Client: A tyrosine stands out on the helical surface of my target, cytidylate kinase from Staphylothermus marinus. What suits the site around it?

The target is: MVVIVISGPPGGGKTTQARRVAEYFSLRYYSAGMIFREIARSRGLSLEELSIIAANDPSIDIEIDKRTYEEALKGNVVLDGHLTAWIVSNIADIKIYVTAPLHIRIKRIAERDNIDLNKAMHETIIREYVQKKRFMEYYGIDIDDLSIFDLVINTEKLSVEKTFNIIREFIEKFLKE

My starting 63-residue minibinder is: SEEEELRKLLKKALKKAEKKVKKEAKPDDSEDEVLRLLVDFYFEFTEPILDEYFDYFIKKLYQ

Backbone model:
């Protein structure tokens, strides 16, 4: 029962890779976003209503982490989330970090969301700063310490296809050994 | 208001970062290298502002 986690910051390319890995290896795919939507549904809330609650109530983040762990325990899954690898580190078989330099990620986010570059820079820097502080406060984990990962990939100079081929080959070798 | 003050401080930080990029960038730097400088300087100038307002935000929530 294999558990693969693909983590990394926004704009690094992790979701594209996580979906392709799940498809290629015939595994279930779950993301933090899917879990957030499941929580909203279970509480009878819109995504907007849950987002407002989550901004002011840490219990929502705790529930996401709990549900993520439950999905990992079921096995045969690829989990996609920025910080997911730390949450499930004790049960994940393969932990992969997909990233790019901050300025490259900001450029990709601005293009993806059709927003001004300065706005993307502002929002990304604030969001990642707050996440780092909260993760240290709640879990005592330094998210800049990537030592838990079996593979770390910088996607700045790689195509989506080349990145996938590297990840696929790594997973295949890991599973054969 | 506190939000107005924060917006003004962040706008000042952006202007400081842009000014420093003009000073530090080399004529042959690529667009990506110039963007890297801007991002690095903006983070440098905003981090202490975020530290100040993060502590205040946390304190306000738990009072």
């Amino acid at each position: 029962m294999v558990v693969i986690v693909i983590s990394g910051p926004p704009g690094g390319g992790k979701t594209t890779q996580a979906r392709r890995v799940a498809e290629y290896f015939s595994l279930r795919y779950y993301s933090a976003g899917m879990i957030f939507r499941e929580i909203a549904r279970s509480r009878g809330l819109s995504l907007e209503e849950l987002s407002i609650i989550a901004a002011n109530d840490p219990s929502i983040d705790i529930e996401i982490d709990k549900r993520t762990y439950e999905e990992a325990l079921k096995g045969n899954v690829v989990l996609d989330g920025h910080l997911t690898a730390w949450i499930v580190s004790n049960i994940a078989d393969i932990k992969i970090y997909v990233t790019a330099p901050l300025h490259i990620r900001i450029k990709r986010i601005a293009e993806r969301d059709n927003i001004d570059l300065n706005k993307a820079m502002h929002e990304t820097i604030i969001r990642e700063y707050v996440q780092k502080k909260r993760f240290m406060e709640y879990y005592g984990i330094d998210i800049d310490d990537l030592s838990i990962f079996d593979l770390v990939i910088n996607t700045e100079k790689l195509s989506v296809e080349k990145t996938f081929n590297i990840i696929r080959e790594f997973i295949e070798k890991f599973l054969k050994e | 208001s506190e939000e107005e003050e924060l917006r003004k401080l962040l706008k000042k930080a952006l202007k400081k970062a842009e000014k420093k990029v003009k000073k530090e960038a080399k004529p042959d730097d690529s667009e990506d290298e110039v963007l890297r400088l801007l991002v690095d300087f903006y983070f440098e100038f905003t981090e202490p502002i975020l530290d100040e307002y993060f502590d205040y935000f946390i304190k306000k929530l738990y009072q």

Consultant: That tyrosine is Y129, and the binder's second helix runs past it. Every structure and binding effect here is computed rather than measured, reflecting how a structure prediction model judges the interface. Mutated positions are the binder's, and the residues they touch are the target's.

Client: Take V to L at position 39 and P to D at position 48. V39 nestles among L102, H103, I106 and M121; P48 has no steady contact.

Consultant: The variant scores far below the start and cannot be placed reliably. Leucine may overfill that pocket, though D48 could share the blame.

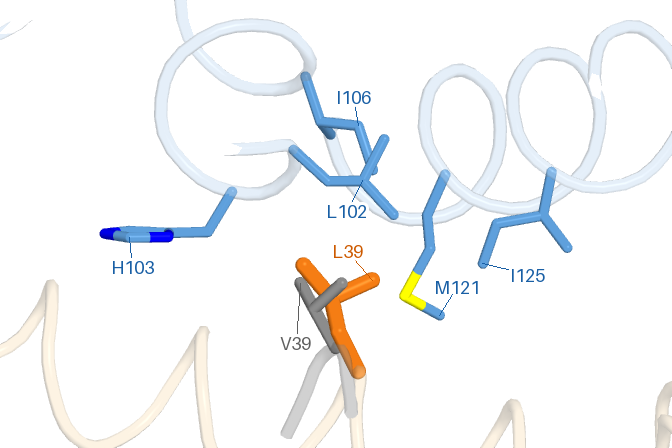
V to L at position 39 near target L102, H103, I106 and M121, with the old side chain gray, the new orange and the target blue. Dashes in these pictures mark polar contacts in a single prediction; the discussion ignores those that don't recur across predictions.

Client: Y to H at position 42, with E to I at position 47? Y42 touches M121 and I125 and hydrogen-bonds to H122; E47 grazes Y129.

Consultant: A large predicted loss. H42 keeps M121 and I125 but loses H122, while I47 rests on Y129. Histidine may be too short, although neither mutation is isolated.

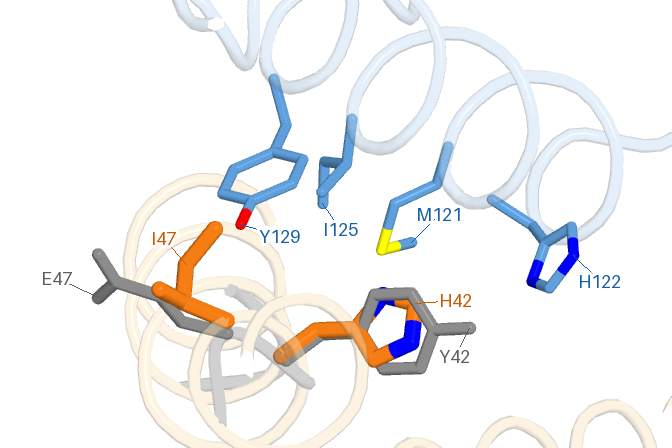
Y to H at position 42 and E to I at position 47, with target M121, H122, I125 and Y129.

Client: L to F at position 38 and F to G at position 54? L38 meets M121; F54 lies against V130 and K133.

Consultant: It scores about level with the start. F38 adds N118, while G54 hardly reaches the target. Gains and losses may cancel.

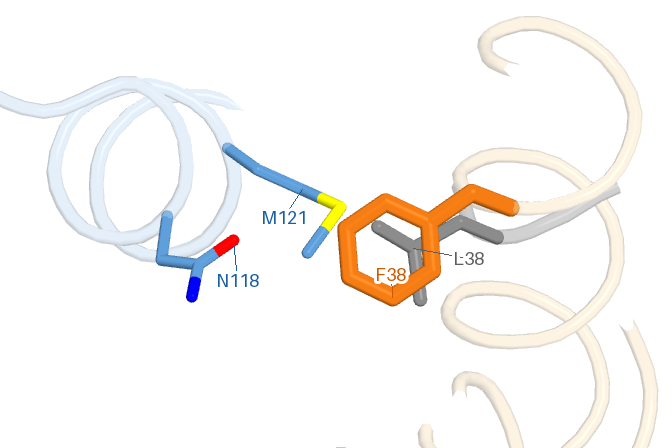
L to F at position 38, with target N118 and M121.

Client: V to Y at position 39, in that pocket, plus L to M at position 50, where leucine touches I126 and Y129?

Consultant: The calculation strongly disfavors it, and the binding geometry is uncertain. Both larger residues at 39 accompany losses, suggesting crowding, though neither comes alone.

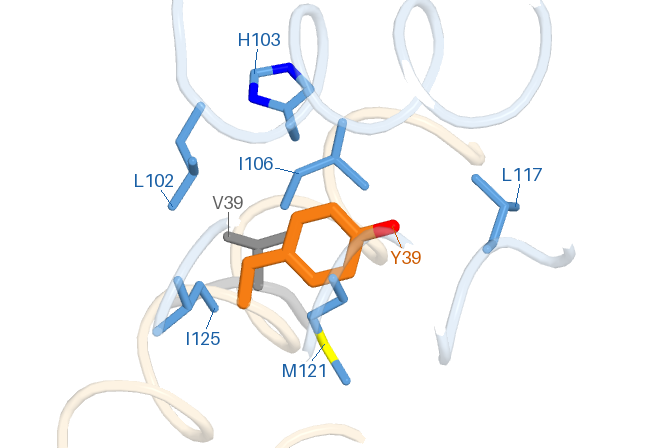
V to Y at position 39, with target L102, H103, I106 and M121.

Client: F to Y at position 43 and D to W at position 51? F43 touches I125; D51 hydrogen-bonds to Y129 and forms a salt bridge with K133.

Consultant: Predicted binding is essentially unchanged, so the start stays. Y43 keeps I125, and W51 leans on K133, perhaps replacing the polar bonds with packing.

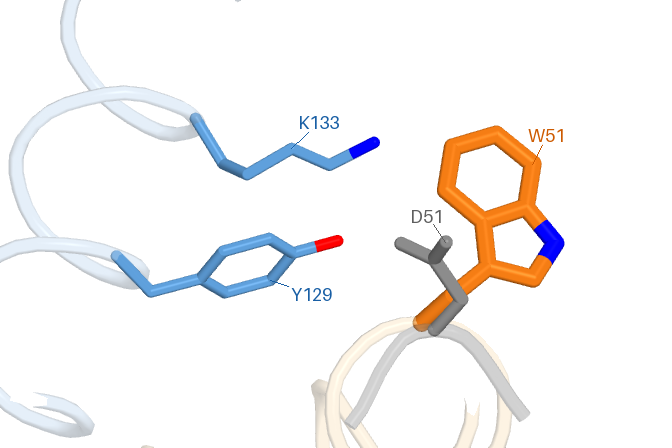
D to W at position 51, with target Y129 and K133.

Client: L to I at position 50, by I126 and Y129, and F to Y at position 54, by V130 and K133?

Consultant: The modelled interface improves, making this the best design so far. Both keep their partners, Y54 hydrogen-bonds to the backbone of R134, and binder E47 bonds to Y129. Those bonds may explain the gain, which belongs to the pair.

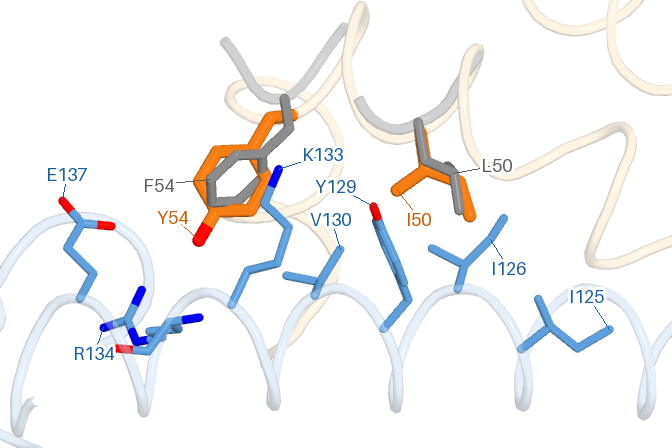
L to I at position 50 and F to Y at position 54, with target I126, Y129, V130, K133 and R134.

Client: On that design, L to Q at position 35, V to L at 39, T to F at 46 and F to I at 57? L35 touches H103, K107 and L117, V39 fills its pocket, T46 grazes I125, and F57 meets I126.

Consultant: It is far less likely to bind, by the model, and has no dependable placement. Crowding at 39 fits again, but four mutations obscure the cause.

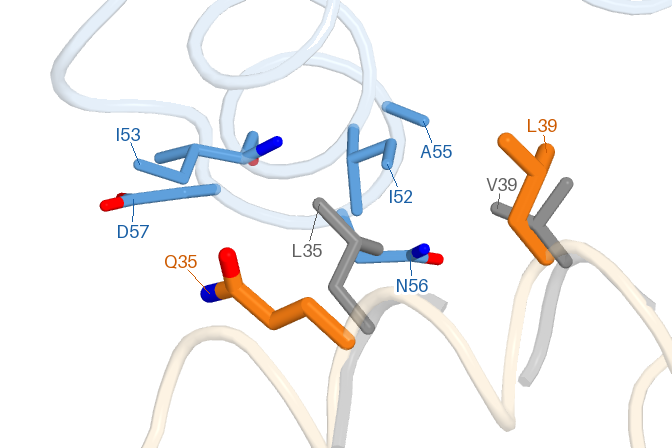
V to L at position 39 and L to Q at position 35, with the old binder overlaid on the new pose near target I52, I53 and N56.

Client: R to E at position 36 and L to Y at position 61? R36 touches H103; L61, in a loop, meets R127 and Q131.

Consultant: A slight predicted gain, and both carry forward. E36 keeps H103, while Y61 spans E123, I126 and R127. The broader ring may cover that helix better, though glutamate could contribute.

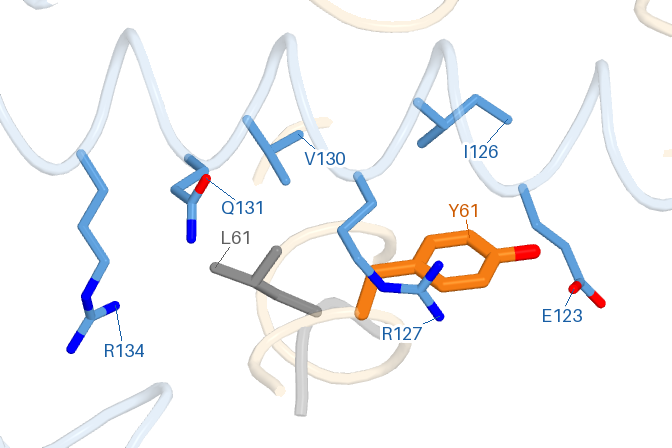
L to Y at position 61, with target E123, I126, R127 and Q131.

Client: L to E at position 10, V to A at 21, T to M at 46 and I to V at 58? Here L10 and V21 lack steady contacts, T46 grazes I125, and I58 touches V130 and R134.

Consultant: It roughly ties the best design so far and is set aside. E10 reaches H122, M46 reaches I126, and V58 keeps its partners. Binder Y62 loses contacts, possibly offsetting the additions.

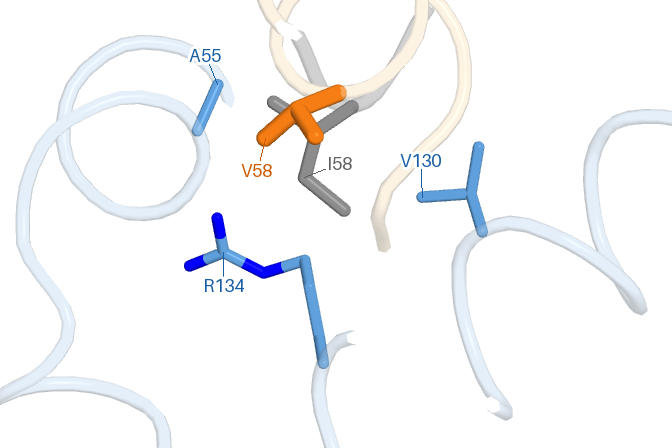
I to V at position 58, with target A55, V130 and R134.

Client: L to E at position 10 again, with F to R at position 43, where phenylalanine now touches I125 and Y129?

Consultant: The calculation shows no real preference, so neither is kept. E10 meets H122, and R43 meets L102 and I125. Arginine's hydrocarbon stem may stand in for the ring.

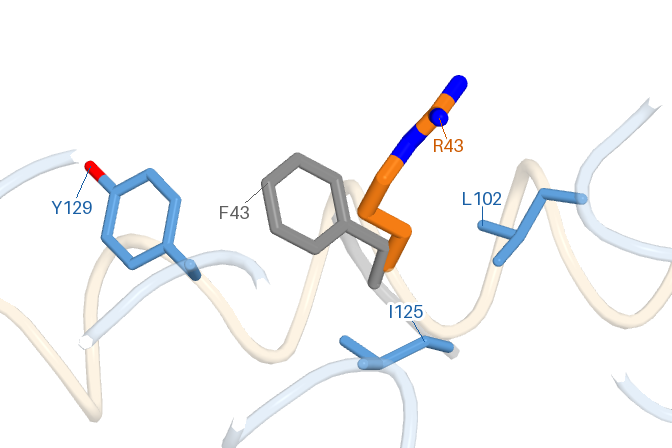
F to R at position 43, with target L102, I125 and Y129.

Client: D to V at position 32 and E to N at position 36? D32 touches I104 and pairs with K107; E36 rests on H103.

Consultant: The modelled interface deteriorates. N36 gains a hydrogen bond to H103, but V32 only skims the target. Losing the salt bridge is a plausible cause, though not isolated.

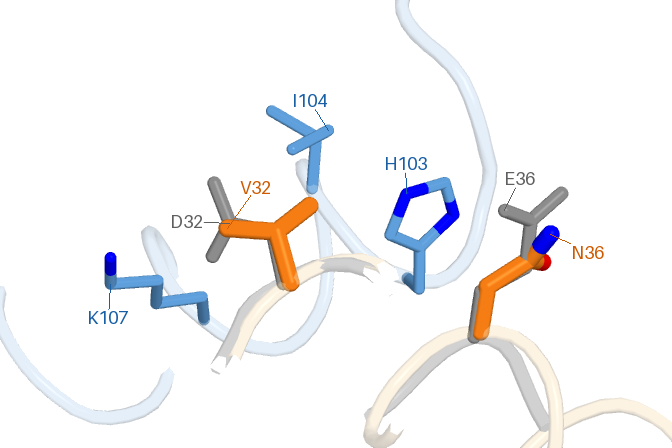
D to V at position 32 and E to N at position 36, with target H103, I104 and K107.

Client: D to A at position 32, Y to R at 54, Y to Q at 61 and Q to F at 63? D32 pairs with K107, Y54 covers V130 and K133, Y61 spans E123, I126 and R127, and Q63 meets F36 and S51.

Consultant: This scores far below the best design so far, with no trustworthy arrangement to inspect. Disturbing several anchors together may be too much.

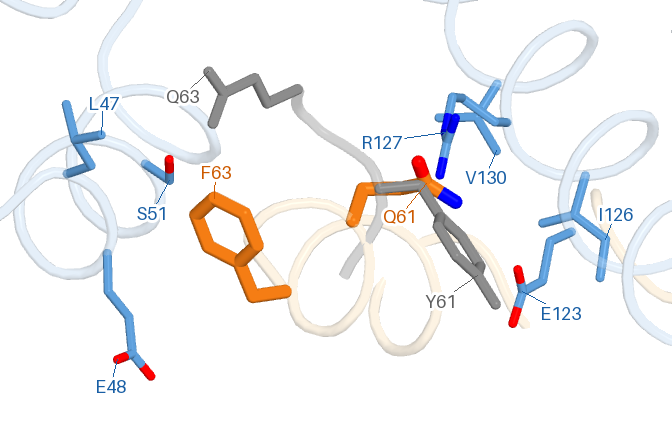
Y to Q at position 61 and Q to F at position 63, with target S51, E123, I126 and R127.

Client: L to E at position 10, T to M at 46, D to E at 51 and I to V at 58? L10 lacks a steady partner, T46 grazes I125, D51 bonds to Y129 and K133, and I58 touches V130 and R134.

Consultant: The calculation favors it, and all four carry forward. E10 reaches H122, M46 reaches I126, V58 keeps V130, and E51 holds Y129 but loses the salt bridge. The earlier, similar variant that tied had A21 and D51, so either glutamate's extra reach helps or A21 masks a gain. The contacts don't settle which.

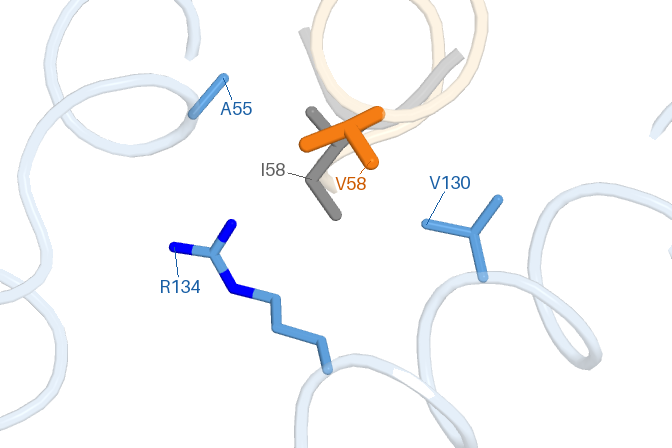
I to V at position 58, beside target A55, V130 and R134.

Client: E to R at position 36, F to M at 43, M to I at 46 and V to I at 58? E36 touches H103, F43 meets I125 and Y129, M46 meets I126, and V58 meets V130.

Consultant: The prediction hardly moves, so none is kept. R36 and I58 retain their partners, M43 trades Y129 for L102, and I46 only brushes I125. These positions seem tolerant.

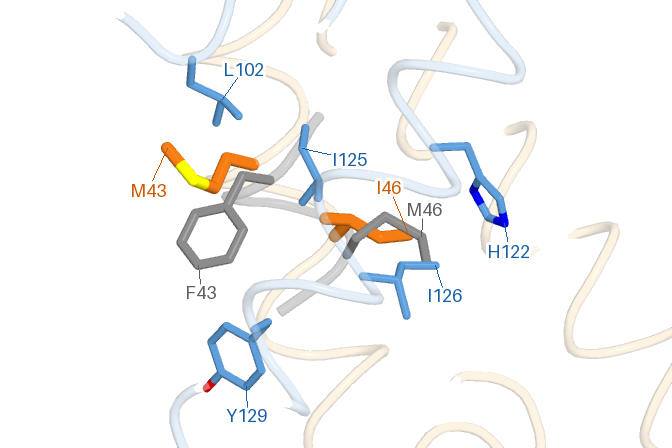
F to M at position 43 and M to I at position 46, with target L102, I125, I126 and Y129.

Client: Which design leads overall?

Consultant: The one carrying E10, E36, M46, I50, E51, Y54, V58 and Y61. It scores far above the start, with a confidently predicted interface.

Its sequence is: SEEEELRKLEKKALKKAEKKVKKEAKPDDSEDEVLELLVDFYFEFMEPIIEEYYDYFVKKYYQ

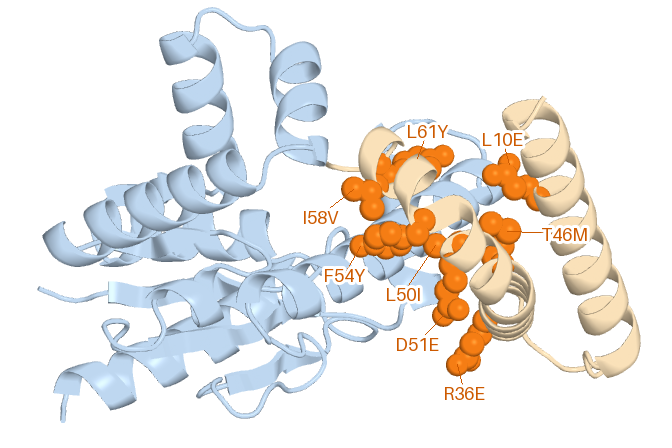
The whole final complex, target pale blue and binder pale orange, with side chains that differ from the start as orange spheres.

Client: So what does this target want?

Consultant: The predictions favor a hydrophobic helical face with polar anchors, though combined mutations make each assignment an inference. They favor compact V39 in the pocket by L102 and I106, leucines at 35 and 38 against L117 and M121, Y42 bonding to H122, and acidic D32 opposite K107. Around target Y129 and V130, they favor branched I50, hydrogen-bonding E51 and aromatic Y54, with binder Y61 covering R127. Positions 36, 43, 46 and 58 appear more forgiving. They argue against enlarging 39, shortening 42, removing the charge at 32, or replacing several anchors at once.